# A nanobody against a Panacea domain antitoxin

A tyrosine on a helix of the target offers a broad aromatic face, and the starting nanobody gathers side chains from all three of its complementarity-determining loops (CDRs) around it. The target is a bacterial antitoxin SocA-like Panacea domain-containing protein.

Target sequence: MYTAVDLSKYIVNKCVADGHPISNLQLQKILYYIQVEFLKQGKTAFTDQIEAWQFGPVVPNAYYYFCGFGAMRITEQYDGAAQPLAEDIDSIDNIVQEKSTMNPWQVVADTHRPGGAWESIYRDGEGNHQVIPLAVMRKLG

Starting nanobody: QVQLQESGGGLVQPGGSLRLSCAASGSVSSILAMGWYRQPPGKQREWVATILRAGQTDYADSVKGRFAISRDNAKNTVYLQMNDLKPEDTAVYYCNAYTTSTVSWGQGTQVTVSS

The two are predicted to dock like this:
């Protein structure tokens, strides 16, 4: 339905407007949780692949788009942001508000939980940069 | 769309060197990062190295200090210099490119390190 980059622009713009700009690390976790929520609803938020990286799930297309900020908070506002549909906006906004205000390392730790989707693919580094399949996220996310 | 063509694979002795090339064509201005993955015999494909549009690089632990990724912007070509090759480096090496909307892959090139 959306692209990960366009959805990322929406998320970043919202966080800046709300006074809580986020880092690229936080953005990746938010994208992951949005996709997991959409999968619970029987749909996908984006078709971009999610990979298992050292610090949790990453959407590389979005990650590389924002990597110019390094570890810094993304304070820029973007044109061309996704316009979430009325049926999607509450799910997206609730996740953004919840995860953007949490300790980022606590969010990373949650994605690392034993028996979760990330751990099943990352496997202590053997699966670094491997795709986390949608079915795995649906079942274990 | 971005199309990728790998070359430079072959047979090499342990301790030897090889340089892989990956030429990009098509919508190359949309590329945000390029990288190399490899698939050893009987194993899953694994990440090797990435180079960002701005030139920053990152490597898998297993190849740090032996492999170097680089780019020639004039040729839209990414290279993987592989030094001190070991039998465990034997794999099909795949180039990829991340854009804003998709990931493109090359066809792969075989590297065999024979002991």
């Amino acid at each position: 339905m959306y692209t990960a980059v366009d959805l990322s622009k929406y998320i970043v713009n919202k966080c800046v407007a709300d006074g809580h700009p986020i880092s690229n690390l936080q953005l990746q976790k938010i994208l992951y949780y949005i996709q997991v929520e959409f999968l619970k609803q029987g749909k996908t938020a984006f078709t971009d692949q999610i990979e298992a990286w050292q610090f949790g799930p990453v959407v590389p297309n979005a990650y590389y788009y924002f990597c110019g900020f390094g570890a810094m908070r993304i304070t820029e506002q973007y044109d061309g942001a996704a316009q979430p549909l009325a049926e999607d906006i509450d799910s997206i906004d609730n996740i953004v508000q919840e995860k953007s205000t949490m300790n980022p390392w606590q969010v990373v730790a949650d994605t690392h939980r034993p028996g979760g989707a990330w751990e099943s693919i990352y496997r202590d580094g053997e699966g670094n940069h491997q795709v986390i399949p949608l079915a795995v996220m649906r079942k274990l996310g | 769309q971005v199309q990728l063509q790998e070359s430079g694979g072959g047979l090499v002795q342990p301790g030897g060197s090889l340089r892989l090339s990956c030429a990009a064509s098509g919508s190359v201005s949309s590329i945000l990062a390029m990288g190399w993955y490899r698939q050893p015999p009987g194993k899953q494909r694994e990440w090797v190295a990435t180079i960002l549009r701005a030139g920053q690089t990152d490597y898998a632990d297993s190849v740090k200090g032996r492999f170097a990724i680089s780019r020639d912007n004039a040729k839209n070509t990414v290279y993987l210099q592989m030094n001190d090759l070991k039998p465990e480096d034997t794999a099909v090496y795949y180039c990829n490119a991340y854009t804003t909307s998709t990931v493109s892959w090359g066809q792969g090139t075989q590297v065999t390190v024979s002991s």

That tyrosine is the target's Tyr64, with Pro60, Asn61 and Tyr65 nearby. Numbering runs sequentially along each chain, not by an antibody scheme. All structures and binding outcomes here are computed, and none is measured. Each trial mutates the parent, meaning the best nanobody so far, and is compared with it.

## 1. p.Tyr98Thr/p.Thr99Asn

This CDR3 pair is predicted to weaken binding and is dropped. In the parent, Tyr98 hydrogen-bonds to the target's Glu51 and lies against Pro60 and Tyr64, while the backbone of Thr99 bonds to Asn61. The variant cannot be placed reliably. Losing the ring is a plausible cause, though neither mutation is isolated.

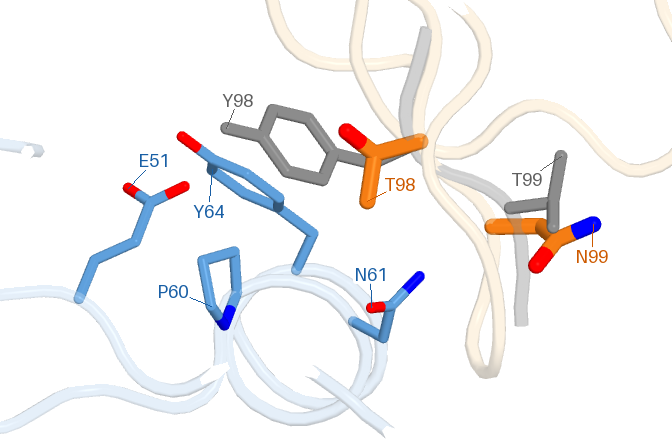
p.Tyr98Thr/p.Thr99Asn laid onto the parent's pose near Glu51, Pro60, Asn61 and Tyr64, with old side chains gray, new ones orange and target residues blue. These views use one predicted model apiece and draw its polar contacts as dashes; a bond that most other predictions lack is treated as absent in the text.

## 2. p.Ser101Gly

Predicted affinity falls, and the parent stays. Ser101 in CDR3 only grazes the target's Asp48 and Asn61, yet the glycine variant has no dependable pose. Such light contacts explain little; glycine may make the loop too flexible.

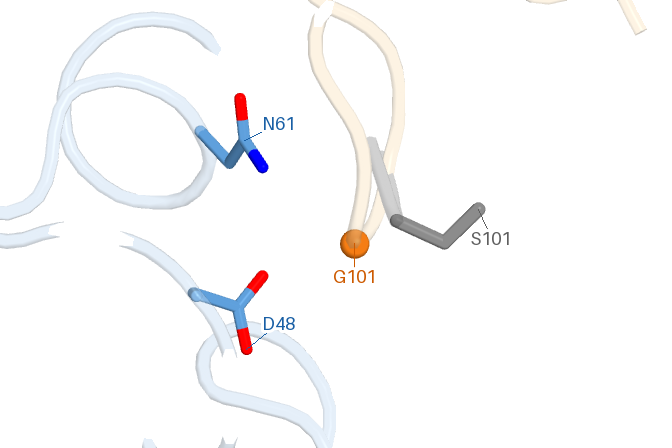
p.Ser101Gly beside the target's Asp48 and Asn61.

## 3. p.Thr50Ile

The variant is less likely to bind, by the model, and is discarded. Thr50 in CDR2 rests against the target's Tyr64. Isoleucine keeps the branched shape but replaces the hydroxyl with more hydrocarbon, and no convincing complex emerges, perhaps because space is tight.

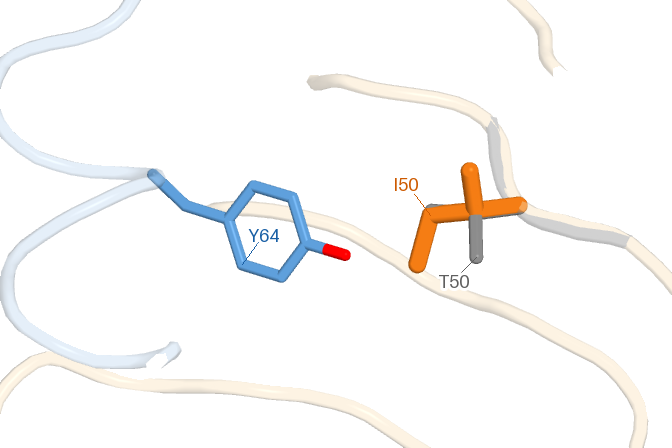
p.Thr50Ile laid onto the parent's pose beside the target's Tyr64.

## 4. p.Thr50Tyr/p.Thr102Ile

The pair ranks worse and is set aside. It alters both Thr50's contact with the target's Tyr64 and the CDR3 residue whose backbone bonds to Asn61, and the binding mode becomes uncertain. Crowding at position 50 would fit trial 3, but Ile102 may contribute.

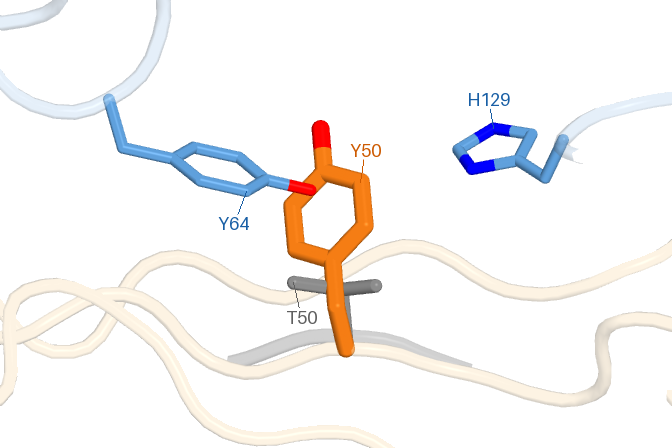
p.Thr50Tyr near the target's Tyr64 and His129.

## 5. p.Val103Phe

The modelled interface deteriorates, so valine remains. Val103 in CDR3 just brushes the target's Asn61, and with phenylalanine the nanobody finds no trustworthy placement. A large ring may fit poorly beside this polar residue.

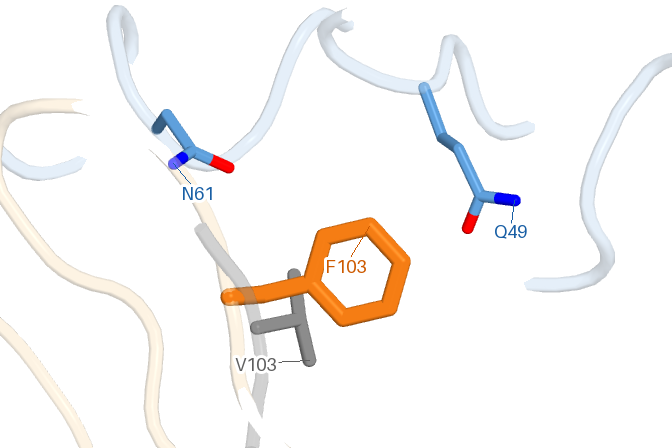
p.Val103Phe near the target's Gln49 and Asn61.

## 6. p.Ala54Phe/p.Ser101Tyr/p.Thr102Tyr

Predicted affinity rises, and this variant becomes the parent. Tyr101 trades serine's faint contacts for packing against the target's Thr3, and the unchanged Thr100 now meets Val5. Tyr102 preserves the backbone bond to Asn61. In CDR2, Phe54 skims Gly68, whereas alanine had no lasting contact. The wider reach of CDR3 may explain the gain, but credit belongs to the set.

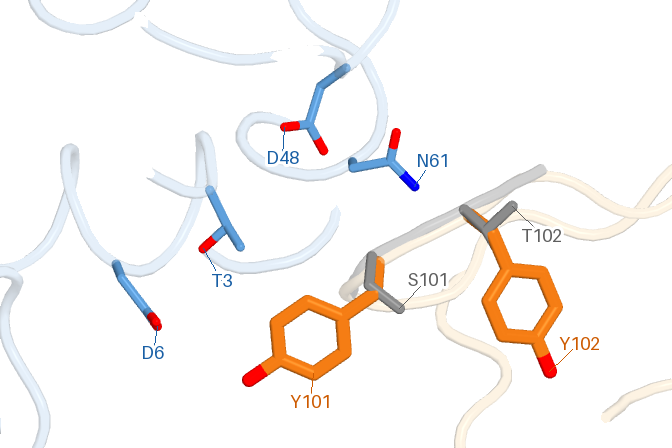
p.Ser101Tyr/p.Thr102Tyr with the target's Thr3, Asp6, Asp48 and Asn61.

## 7. p.Arg53Lys

Predicted affinity is essentially unchanged, and the parent is retained. Arg53 in CDR2 makes glancing contact with the target's Tyr65. Lysine keeps the positive charge and loses that contact, which therefore seems to matter little.

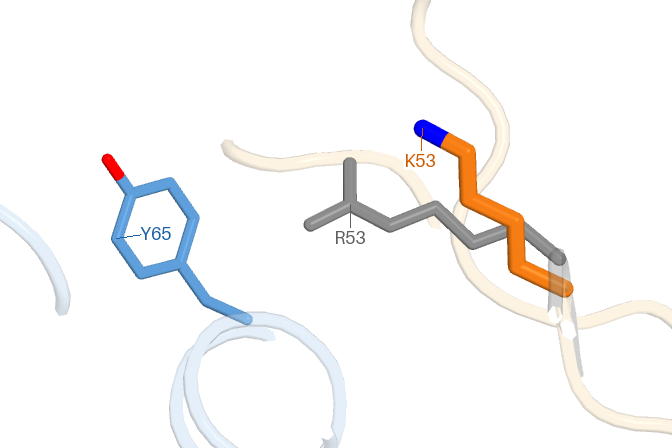
p.Arg53Lys near the target's Tyr65.

## 8. p.Leu52Pro

This mutation is predicted to strengthen binding and is carried forward. Leu52 in CDR2 touches the target's Tyr64 and Cys67, while proline touches only Tyr64. The contacts do not explain the gain. Proline restricts the backbone and may hold the loop in a suitable shape.

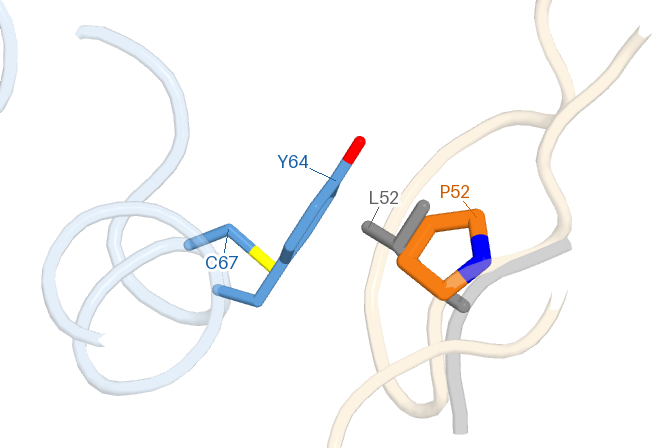
p.Leu52Pro beside the target's Tyr64 and Cys67.

## 9. p.Pro52Leu/p.Tyr102Thr/p.Val103Thr

The variant ranks far worse and is dropped. Leu52 regains the target's Cys67, Thr102 keeps the backbone bond to Asn61, and Thr103 adds a hydrogen bond to Asn61. However, the binder's Thr100 leaves Val5 and Tyr101 leaves Thr3. Undoing the proline probably costs something, given trial 8, and Tyr102 may have helped position its neighbours.

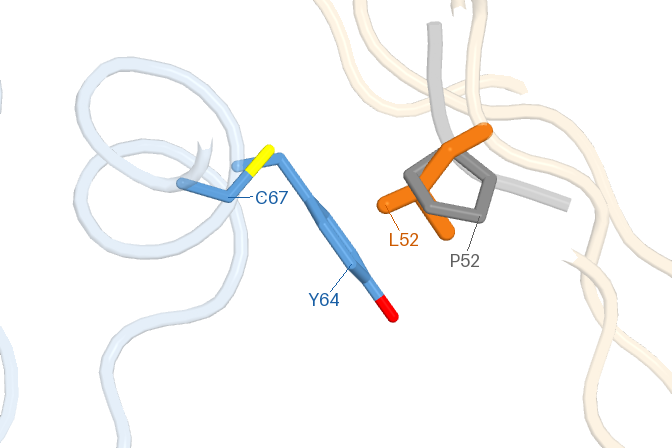
p.Pro52Leu beside the target's Tyr64 and Cys67.

## 10. p.Thr99Glu/p.Val103Thr

The modelled interface improves, giving a new parent. Glu99 maintains the backbone bond to the target's Asn61, and Tyr101 now also lies against Asp6. Thr103, similar in shape to valine but bearing a hydroxyl, turns a marginal contact with Asn61 into a hydrogen bond. That bond also forms in trial 9, so it cannot guarantee a gain, and neither mutation is tested alone.

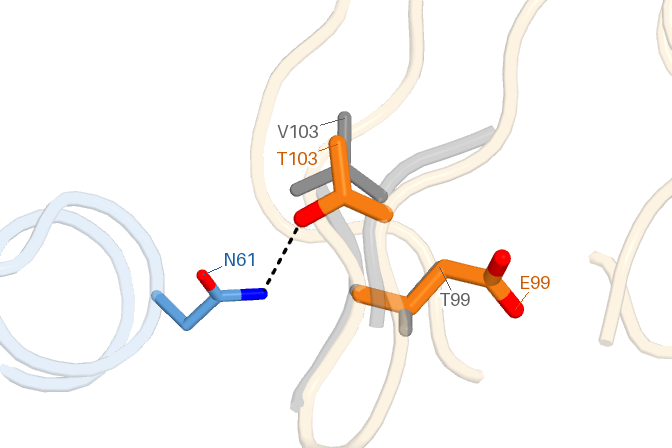
p.Thr99Glu/p.Val103Thr around the target's Asn61.

## 11. p.Tyr98Glu

Predicted affinity falls sharply, and tyrosine stays. No reliable pose remains. Glutamate cannot cover the target's Pro60 and Tyr64 as a ring does, and it would bring negative charge toward Glu51, tyrosine's hydrogen-bond partner. Together with trial 1, this suggests that Tyr98 is an anchor.

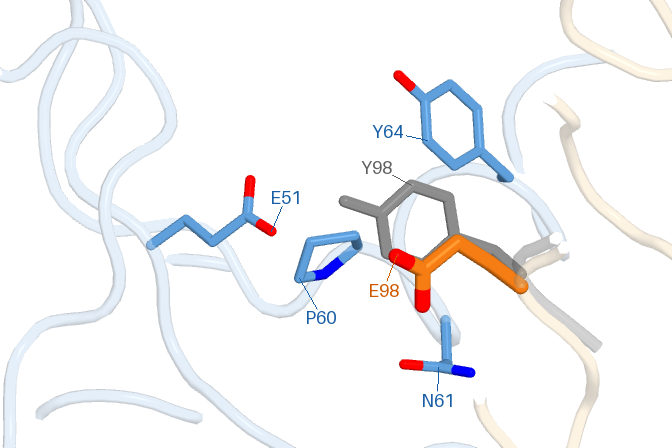
p.Tyr98Glu laid onto the parent's pose among the target's Glu51, Pro60, Asn61 and Tyr64.

## 12. p.Glu99Thr/p.Thr100Ala/p.Tyr102Gly

This variant is much less likely to bind, by the model, and is discarded. Positions 99 and 102 both lose their backbone bonds to the target's Asn61 and now merely graze it. Ala100 holds Val5 but loses Tyr65, and Tyr101 gives up both packing and hydrogen bonding with Asp6. Smaller side chains and a flexible glycine may loosen CDR3 as a whole.

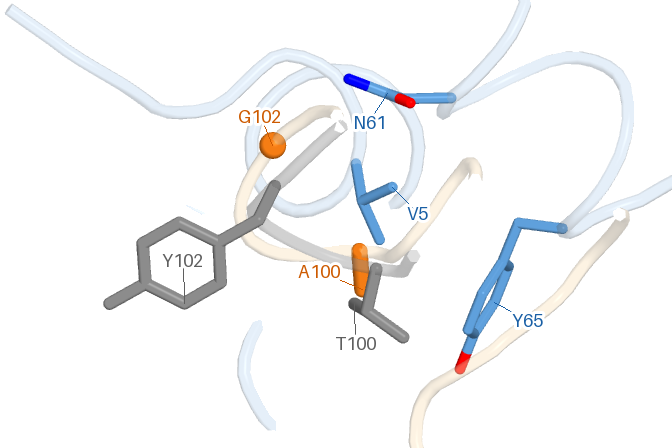
p.Thr100Ala/p.Tyr102Gly near the target's Val5, Asn61 and Tyr65.

## 13. p.Thr100Ser

The modelled interface deteriorates greatly, so the parent stands. Thr100 nestles against the target's Val5 and Tyr65, whereas serine makes only faint contact with them and with Asp48 and Asn61. Serine retains the hydroxyl, so threonine's methyl group probably supplies the fit. Alanine in trial 12 lacks that branch too.

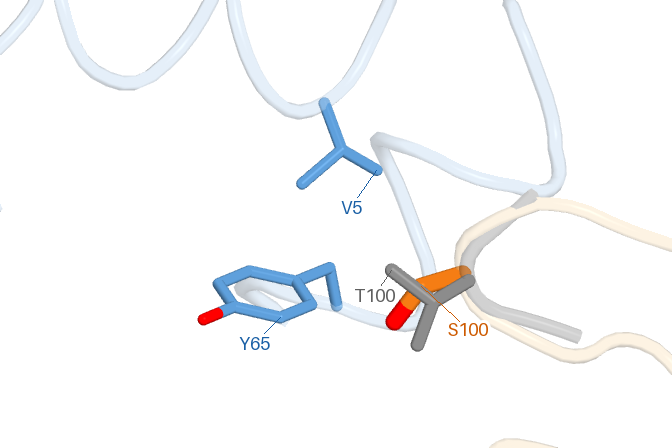
p.Thr100Ser beside the target's Val5 and Tyr65.

## 14. p.Gln56Ile

The variant ranks better and becomes the parent. Neither glutamine nor isoleucine at this CDR2 position keeps contact with the target, so the contacts offer no explanation. An effect on loop shape is possible.

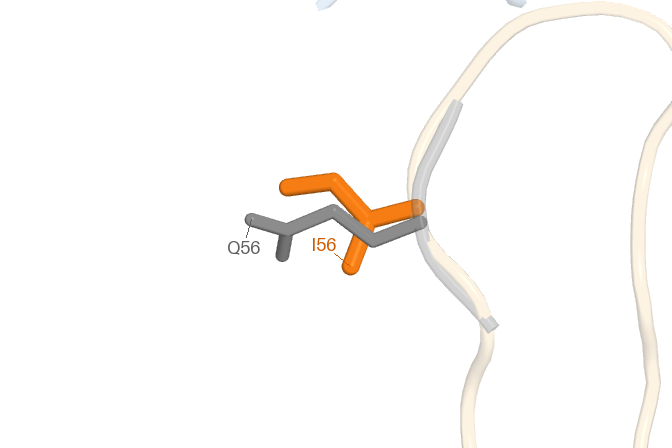
p.Gln56Ile, with no target residue close enough to be drawn.

## 15. p.Thr50Trp

This mutation is predicted to weaken binding severely and is dropped. Tryptophan replaces the compact threonine against the target's Tyr64, and the complex can no longer be modelled with confidence. Isoleucine, tyrosine and tryptophan are all larger than threonine, consistent with limited room.

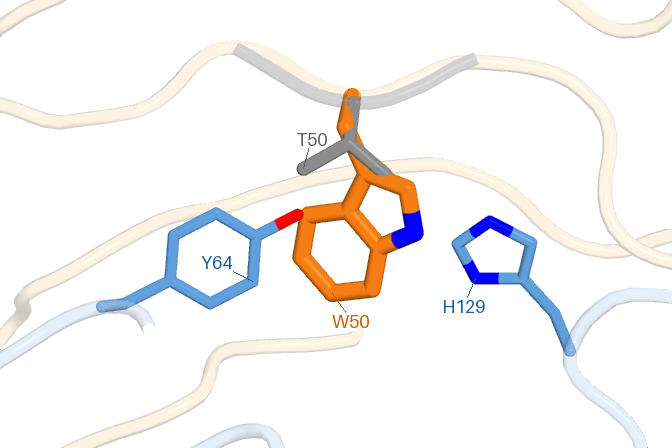
p.Thr50Trp near the target's Tyr64 and His129.

## 16. p.Leu32Val

Predicted affinity falls steeply, and leucine is kept. In the parent, Leu32 of CDR1 spans the target's Asn61, Tyr64 and Tyr65. Valine retains the tyrosines but misses Asn61, while the binder's Pro52 picks up Cys67. Leucine's extra reach appears to matter.

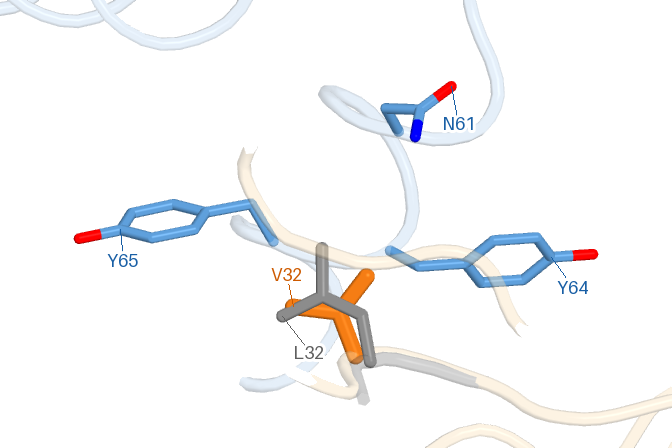
p.Leu32Val beside the target's Asn61, Tyr64 and Tyr65.

## The final design and what the target favors

The best design comes from trial 14 and carries p.Leu52Pro/p.Ala54Phe/p.Gln56Ile/p.Thr99Glu/p.Ser101Tyr/p.Thr102Tyr/p.Val103Thr. It ranks far better than the start, with a confidently predicted interface.

Final nanobody: QVQLQESGGGLVQPGGSLRLSCAASGSVSSILAMGWYRQPPGKQREWVATIPRFGITDYADSVKGRFAISRDNAKNTVYLQMNDLKPEDTAVYYCNAYETYYTSWGQGTQVTVSS

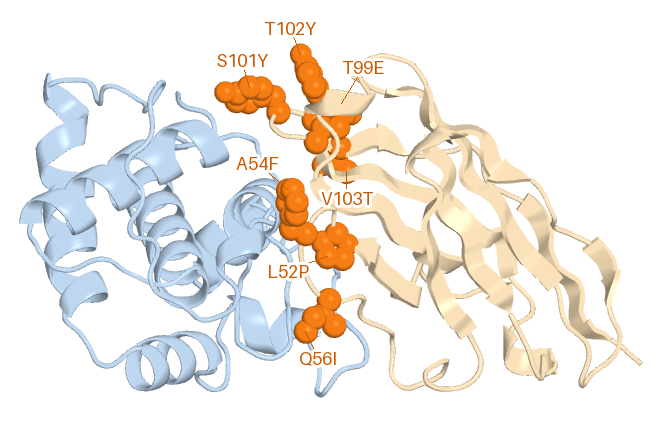
The final complex, with the target pale blue, the binder pale orange and side chains that differ from the start as orange spheres.

The predictions favor a close fit around the target's Tyr64, supplied by the binder's Leu32, Ala33, Thr50, Pro52 and Tyr98. Position 32 suits a hydrophobic side chain with leucine's reach, 50 a compact threonine, and 52 proline over leucine. At 98, tyrosine provides both a ring for packing and a hydroxyl for the target's Glu51.

Along CDR3, the favored designs bond to the target's Asn61 through the backbone at 99 and 102 and through Thr103. They set Thr100 against Val5 and Tyr65, and Tyr101 against Thr3 and Asp6. In the binder's framework, untested here, Tyr37 and Trp47 meet the target's His129, while Gln44 and Arg45 meet Gln130.

The predictions argue against more bulk at binder position 50, phenylalanine at 103, smaller side chains at 32 or 100, loss of the ring at 98, and glycine at 101 or, less certainly, 102.